# Mutating a minibinder against a BLUF domain-containing protein

The target, a BLUF domain-containing protein from Pseudomonadota: MGDLYNIAYISKNAIHGNHEEIKQQISDILAKAQKNNPVRGISGALLYSGGYFCQVIEGPEDEIEELFEIIQMDDRHSDVTVLHFEPLEERGFSDWSMAFAGIEENMRFDIDGIKNSKDELAMKETGKALVNVLELLVSQHQSVSKG

The starting binder, 82 residues long: SNSEMFNFLLSLMILIYRFGIEALENQGGSEEARELEEELERLYEEAKEEIEEAYEEGDPEGAYRLFQEFLEEMRRLQRRLQ

Folding the sequences together gives this model.
Amino acid sequence: MGDLYNIAYISKNAIHGNHEEIKQQISDILAKAQKNNPVRGISGALLYSGGYFCQVIEGPEDEIEELFEIIQMDDRHSDVTVLHFEPLEERGFSDWSMAFAGIEENMRFDIDGIKNSKDELAMKETGKALVNVLELLVSQHQSVSKG
Amino acid sequence: SNSEMFNFLLSLMILIYRFGIEALENQGGSEEARELEEELERLYEEAKEEIEEAYEEGDPEGAYRLFQEFLEEMRRLQRRLQ
């Protein structure tokens, strides 16, 4: 039992297939999260960009930790890199059990550079930036990206 | 390194810009949407230039602050869309 936390992380896509097959698997991931997250008191957002997943989930600390362990075991991604895991004053995604921020096929993130960072302040600020970006993107693209 | 984290921030800015343009194009091409696209482009280019200058001058904390200001401006622009 704990206060509200969020965890922001990036992972590498491991879904095999063409663009449409990847989009279908992302849709399946979203549907399962949207069904299961409310039971845990969890909200969040997912972005897929250039072969990488960028995600934030927020909720009670113990539920976040338990769900994140499950997420780390999912074969549809690898190289999970946590940018921050911090207490949260209020939810950023309270209306969404898992919002979809969008799909961008042509931009790559430099995840290796992020993984090699030794600057804890830069890492924490980058995680906060990702959270804020996902909040904005969800507002911009929610109705367009839903099937 | 700090340069790699900075490049990640620039990538996030590009992503916001591109999805912002996509969202405005989905508004059906109204005159208001076109005006917001031009404003979005100016905002993005000005912020990117300022953030790059702050980083080049050895002020990474300033670059993060300018990035947060960019996000605030994007939120204001988004509210005008709705």

The site is mostly helical. It includes the target's nonpolar Leu130, Val133, Leu136 and Leu137, its polar Thr126, Asn132, Glu135 and Gln140, and a loop carrying Met107, Phe109 and Asp110. The binder meets it with helices 1 and 3.

Every structure here is computed, and every gain, loss or tie is likewise an estimate, not a measurement. Each design adds one mutation to the incumbent, the best binder so far.

## 1. What does M74E do in helix 3?

Result: M74E is predicted to be harmful, so the starting binder remains the incumbent. Its Met74 rests against the target's Leu136, whereas glutamate finds no lasting partner. A charged group is probably a poor substitute for methionine beside this nonpolar side chain.

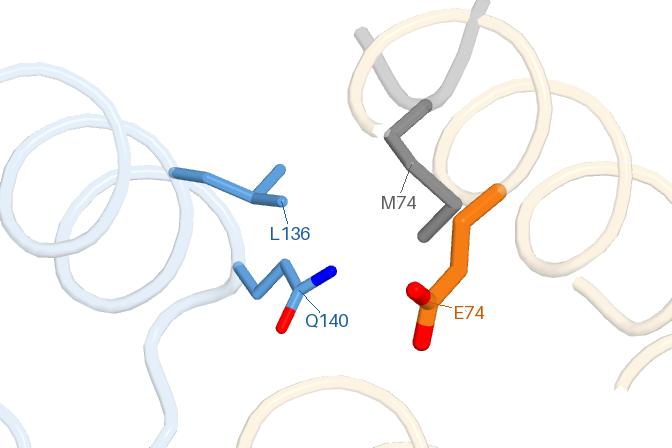
M74E near the target's Leu136 and Gln140, with the old side chain gray, the new one orange and target residues blue. These views use one predicted model apiece and draw its polar contacts as dashes; the text follows the consensus of the predictions, so the two can differ.

## 2. How does Q68W fare in helix 3?

Result: The mutation is predicted to be harmless but brings no gain, and it is not kept. Gln68 hydrogen-bonds to the target's Asn132, while tryptophan lies against Lys128, Ala129 and Asn132. The binder's Arg75 picks up a hydrogen bond to Asn132, which, with the broader packing, may offset the lost bond.

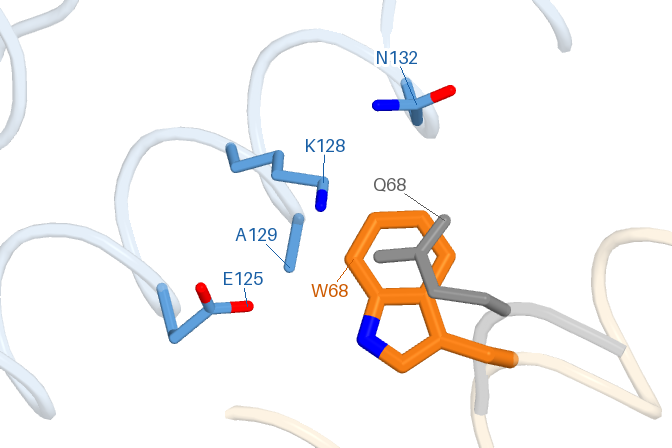
Q68W with the target's Glu125, Lys128, Ala129 and Asn132.

## 3. What follows from L12V in helix 1?

Result: L12V is predicted to be very harmful and is dropped. Leu12 nestles against the target's Leu130 and Val133, but with valine the binder cannot be placed reliably. Valine is shorter and branches next to the backbone, so it may fit this patch poorly.

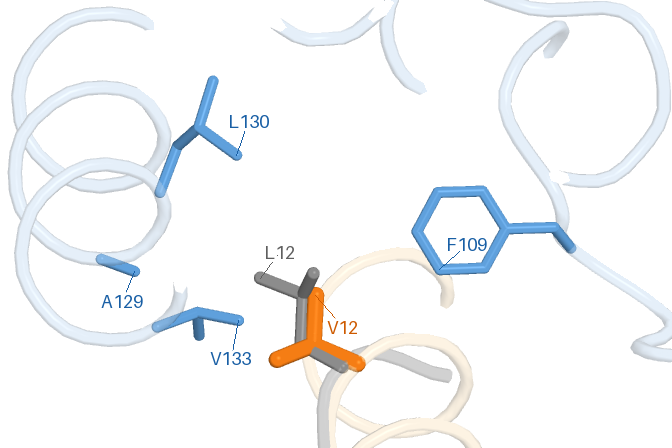
L12V with the target's Phe109, Ala129, Leu130 and Val133.

## 4. What is the effect of F19Y in helix 1?

Result: This change is predicted to be harmless, and the incumbent stands. Phe19 touches the target's Gly102, Glu104 and Leu137. Tyrosine keeps Gly102 and Leu137 and trades Glu104 for His141, suggesting room for a hydroxyl without any net reward.

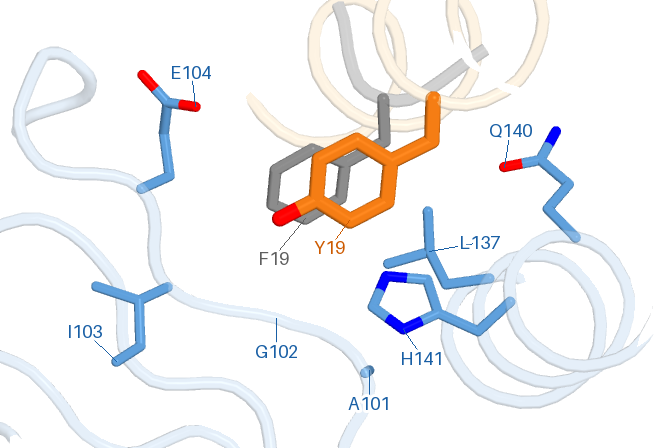
F19Y with target residues including Gly102, Glu104, Leu137 and His141.

## 5. How does helix 3 respond to F67L?

Result: F67L is predicted to be neutral and is not adopted. Phe67 sits against the target's Ala129 and Val133, while leucine only grazes Ala129. New packing elsewhere, including the binder's Ile16 on the target's Leu137, may make up the difference.

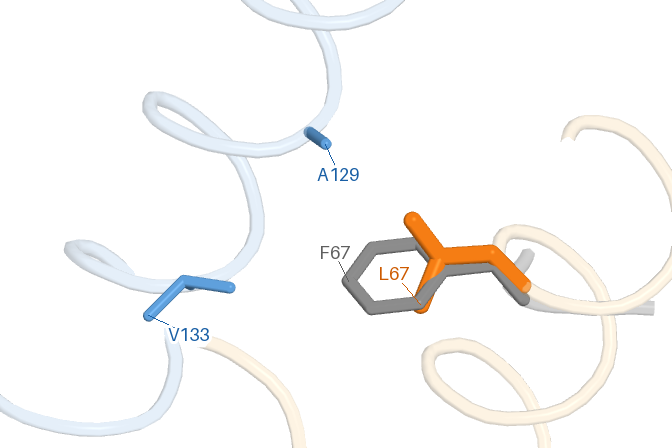
F67L with the target's Ala129 and Val133.

## 6. What about F67M at the same position?

Result: Methionine is predicted to be harmless, leaving the incumbent in place. It holds neither of phenylalanine's target partners, Ala129 and Val133. Taken with F67L, this suggests that the ring's contacts are dispensable, at least when another nonpolar side chain replaces it.

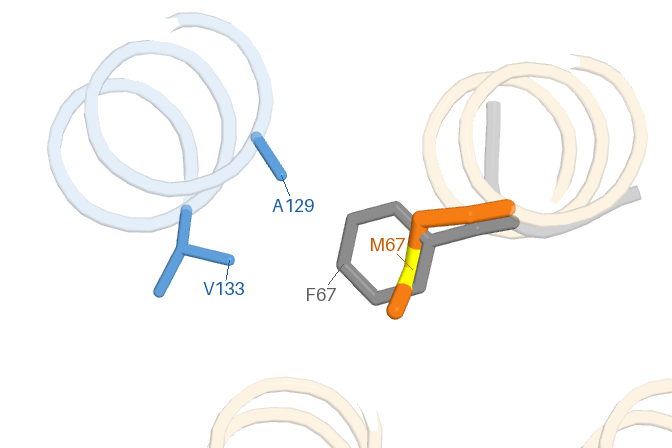
F67M with the target's Ala129 and Val133.

## 7. What does E22S do in helix 1?

Result: E22S is predicted to be harmful and is discarded. Neither glutamate nor serine touches the target consistently, so contacts at this position do not explain the result. Serine's weaker preference for helices is one possible cause.

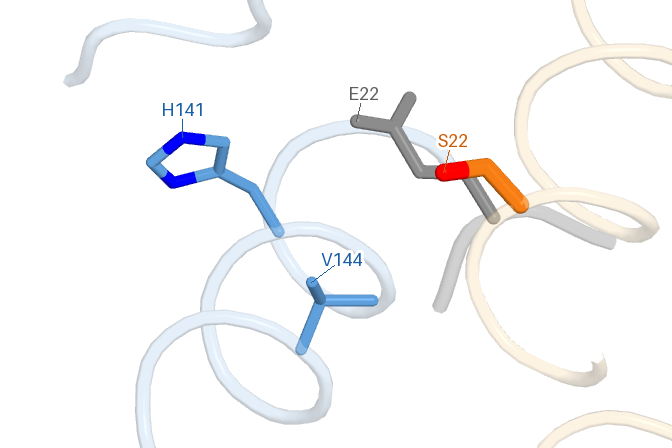
E22S with the target's His141 and Val144.

## 8. How does E4L fare near the start of helix 1?

Result: The mutation is predicted to be severely harmful, so Glu4 stays. Glutamate lies against the target's Gly113 and close to the like-charged Asp110. Leucine removes that apparent repulsion, yet yields no trustworthy model of the complex. The contacts leave this unexplained, though the target's loop may prefer a polar neighbor.

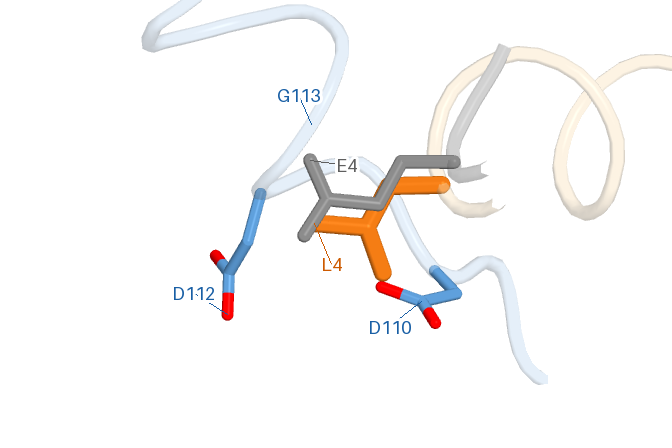
E4L with the target's Asp110, Asp112 and Gly113.

## 9. What happens with L71K in helix 3?

Result: L71K is predicted to be very harmful and is set aside. Leu71 presses against the target's Asn132 and Val133, and with lysine the binder's placement becomes uncertain. Putting a charge against Val133 probably carries a heavy cost in lost hydration.

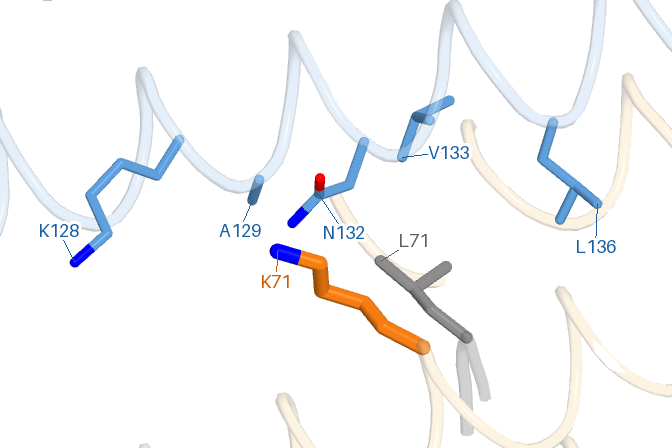
L71K laid onto the earlier design's pose, with target residues including Asn132, Val133 and Leu136.

## 10. What is the effect of N26G in helix 1?

Result: Glycine is predicted to be harmless, and the incumbent is unchanged. Asn26 only brushes the target's Val144, and glycine makes no persistent contact. There appears to be little to lose at this fringe of the interface.

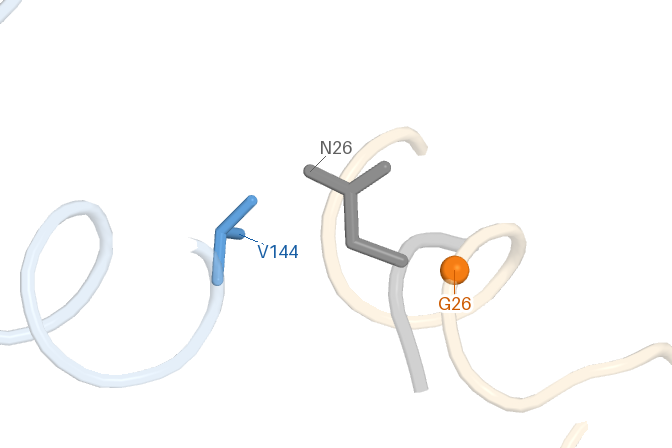
N26G with the target's Val144.

## 11. How does helix 1 respond to F19S?

Result: F19S is predicted to be helpful, and this design becomes the incumbent. Serine gives up the ring's packing against the target's Gly102, Glu104 and Leu137 and hydrogen-bonds to Gln140. Farther along the helix, the binder's Glu4 gains a hydrogen bond to the backbone of the target's Asp110, and its Asn2 meets Asp119, although some other packing is lost.

Since tyrosine brings no gain, a hydroxyl alone seems insufficient. A small polar side chain may let the helix settle more favorably.

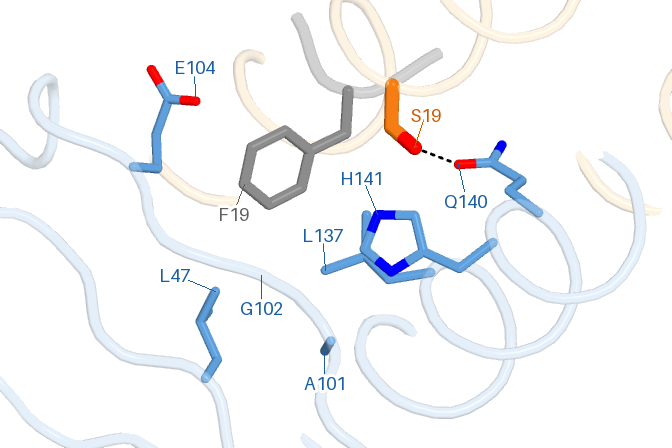
F19S with target residues including Gly102, Glu104, Leu137 and Gln140.

## 12. What follows from R75M in helix 3?

Result: On the F19S incumbent, R75M is predicted to be harmful and is not kept. Arg75 forms a salt bridge with the target's Glu135 and a hydrogen bond to the backbone of Asn132. Methionine merely leans on Asn132 and Leu136, which apparently cannot replace those polar links.

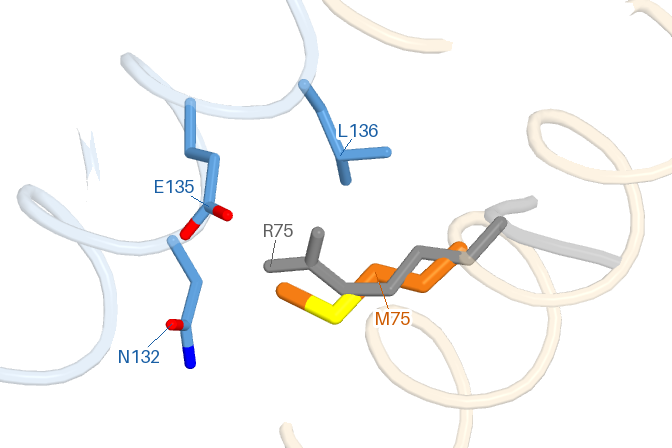
R75M with the target's Asn132, Glu135 and Leu136.

## 13. What does L12I do in helix 1?

Result: Isoleucine is predicted to be severely harmful, so Leu12 remains. Leucine's packing on the target's Leu130 and Val133 gives way to a complex that cannot be modelled with confidence. Isoleucine matches leucine in size but branches near the backbone like valine, so shape is the likelier problem in both mutations.

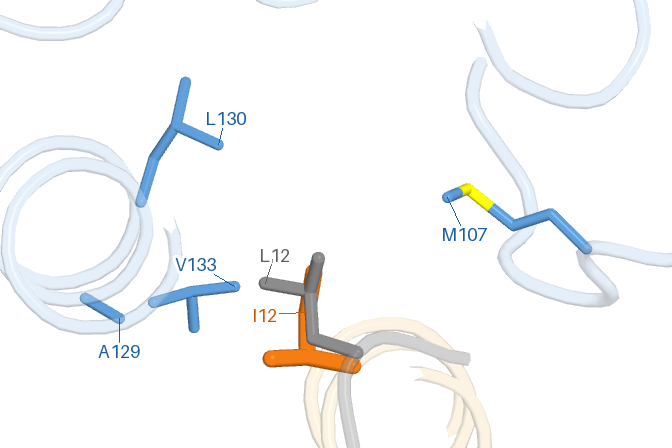
L12I with the target's Met107, Ala129, Leu130 and Val133.

## 14. How does L15I fare in helix 1?

Result: The mutation is predicted to be helpful and joins F19S in a new incumbent. Leu15 touches the target's Glu104 and Met107. Isoleucine keeps Met107 and exchanges the charged Glu104 for Leu47 and Leu137. These nonpolar neighbors probably suit it better, showing how the same substitution can have opposite effects one helical turn apart.

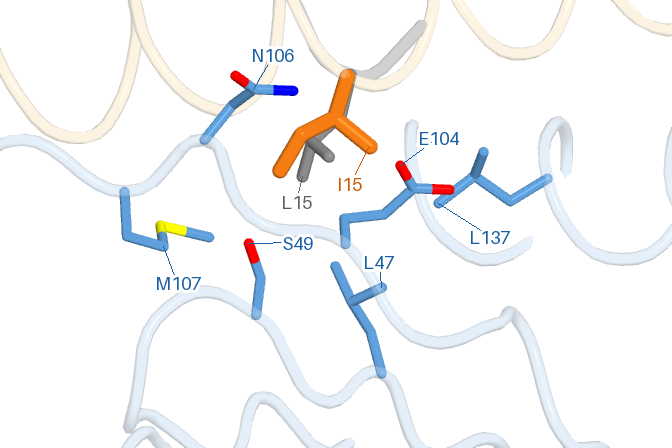
L15I with target residues including Leu47, Glu104, Met107 and Leu137.

## 15. What happens with S11D in helix 1?

Result: S11D is predicted to be very harmful, and the incumbent holds. Ser11 tucks against the target's Met107 and hydrogen-bonds to the backbone of Arg108. With aspartate, no dependable binding arrangement emerges. A larger, charged group that cannot donate a hydrogen bond may be ill suited to such close quarters.

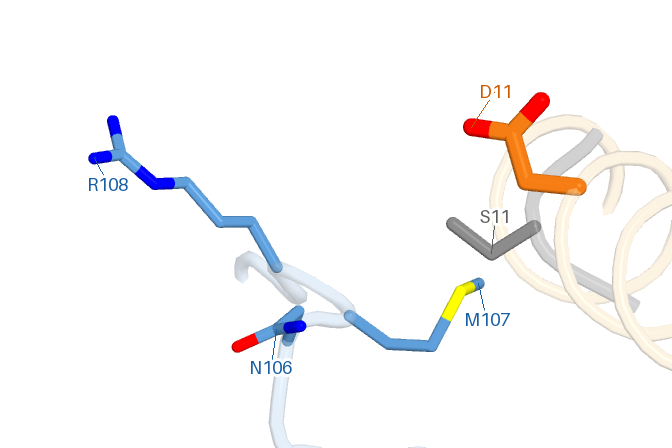
S11D with the target's Asn106, Met107 and Arg108.

## 16. What is the effect of Y64F in helix 3?

Result: Y64F is predicted to be strongly harmful and is not adopted. Tyr64 lies against the target's Glu125 and Thr126 and hydrogen-bonds to Thr126. Phenylalanine loses that bond and contacts Glu125, Lys128 and Ala129, while the binder's Gln68 loses its bond to the target's Asn132. The hydroxyl probably anchors the ring and helps position helix 3.

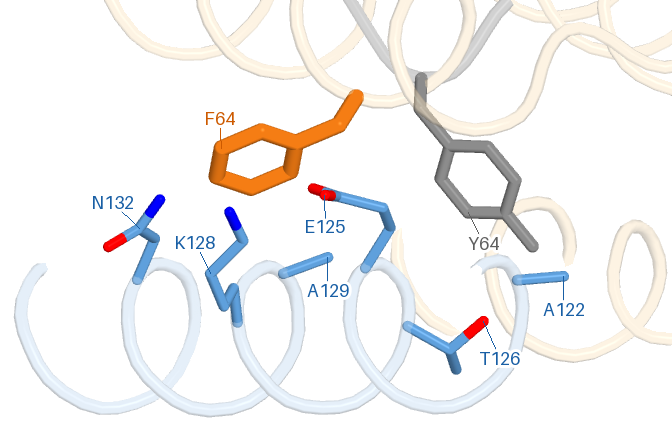
Y64F with target residues including Glu125, Thr126, Lys128 and Ala129.

## Which design is best overall?

The best design carries F19S and L15I. It is predicted to be far better than the starting binder, and its interface is modelled with confidence.

Its sequence: SNSEMFNFLLSLMIIIYRSGIEALENQGGSEEARELEEELERLYEEAKEEIEEAYEEGDPEGAYRLFQEFLEEMRRLQRRLQ

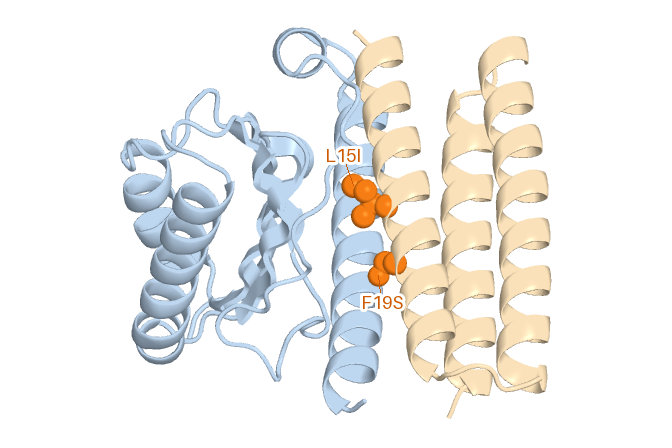
The final complex, with the target pale blue, the binder pale orange and the mutated side chains as orange spheres.

## What does this target want from a binder?

The predictions favor a closely fitted nonpolar center. On the binder, that means leucine at 12 against the target's Leu130 and Val133, isoleucine at 15 against Leu47, Met107 and Leu137, leucine at 71 against Val133, and methionine at 74 against Leu136. The binder's Met5 and Phe8 also pack extensively, but are not tested.

Around that center, the models favor specific polar pairings: the binder's Glu4 and Ser11 with the target's loop backbone, Ser19 with Gln140, Tyr64 with Thr126, and Arg75 with Glu135. Binder positions 26, 67 and 68 tolerate the substitutions tried.

The predictions argue against valine or isoleucine at binder position 12, the charges tried at 11, 71 and 74, and nonpolar replacements for Glu4, Tyr64 or Arg75. They also favor glutamate over serine at 22, even without a stable target contact.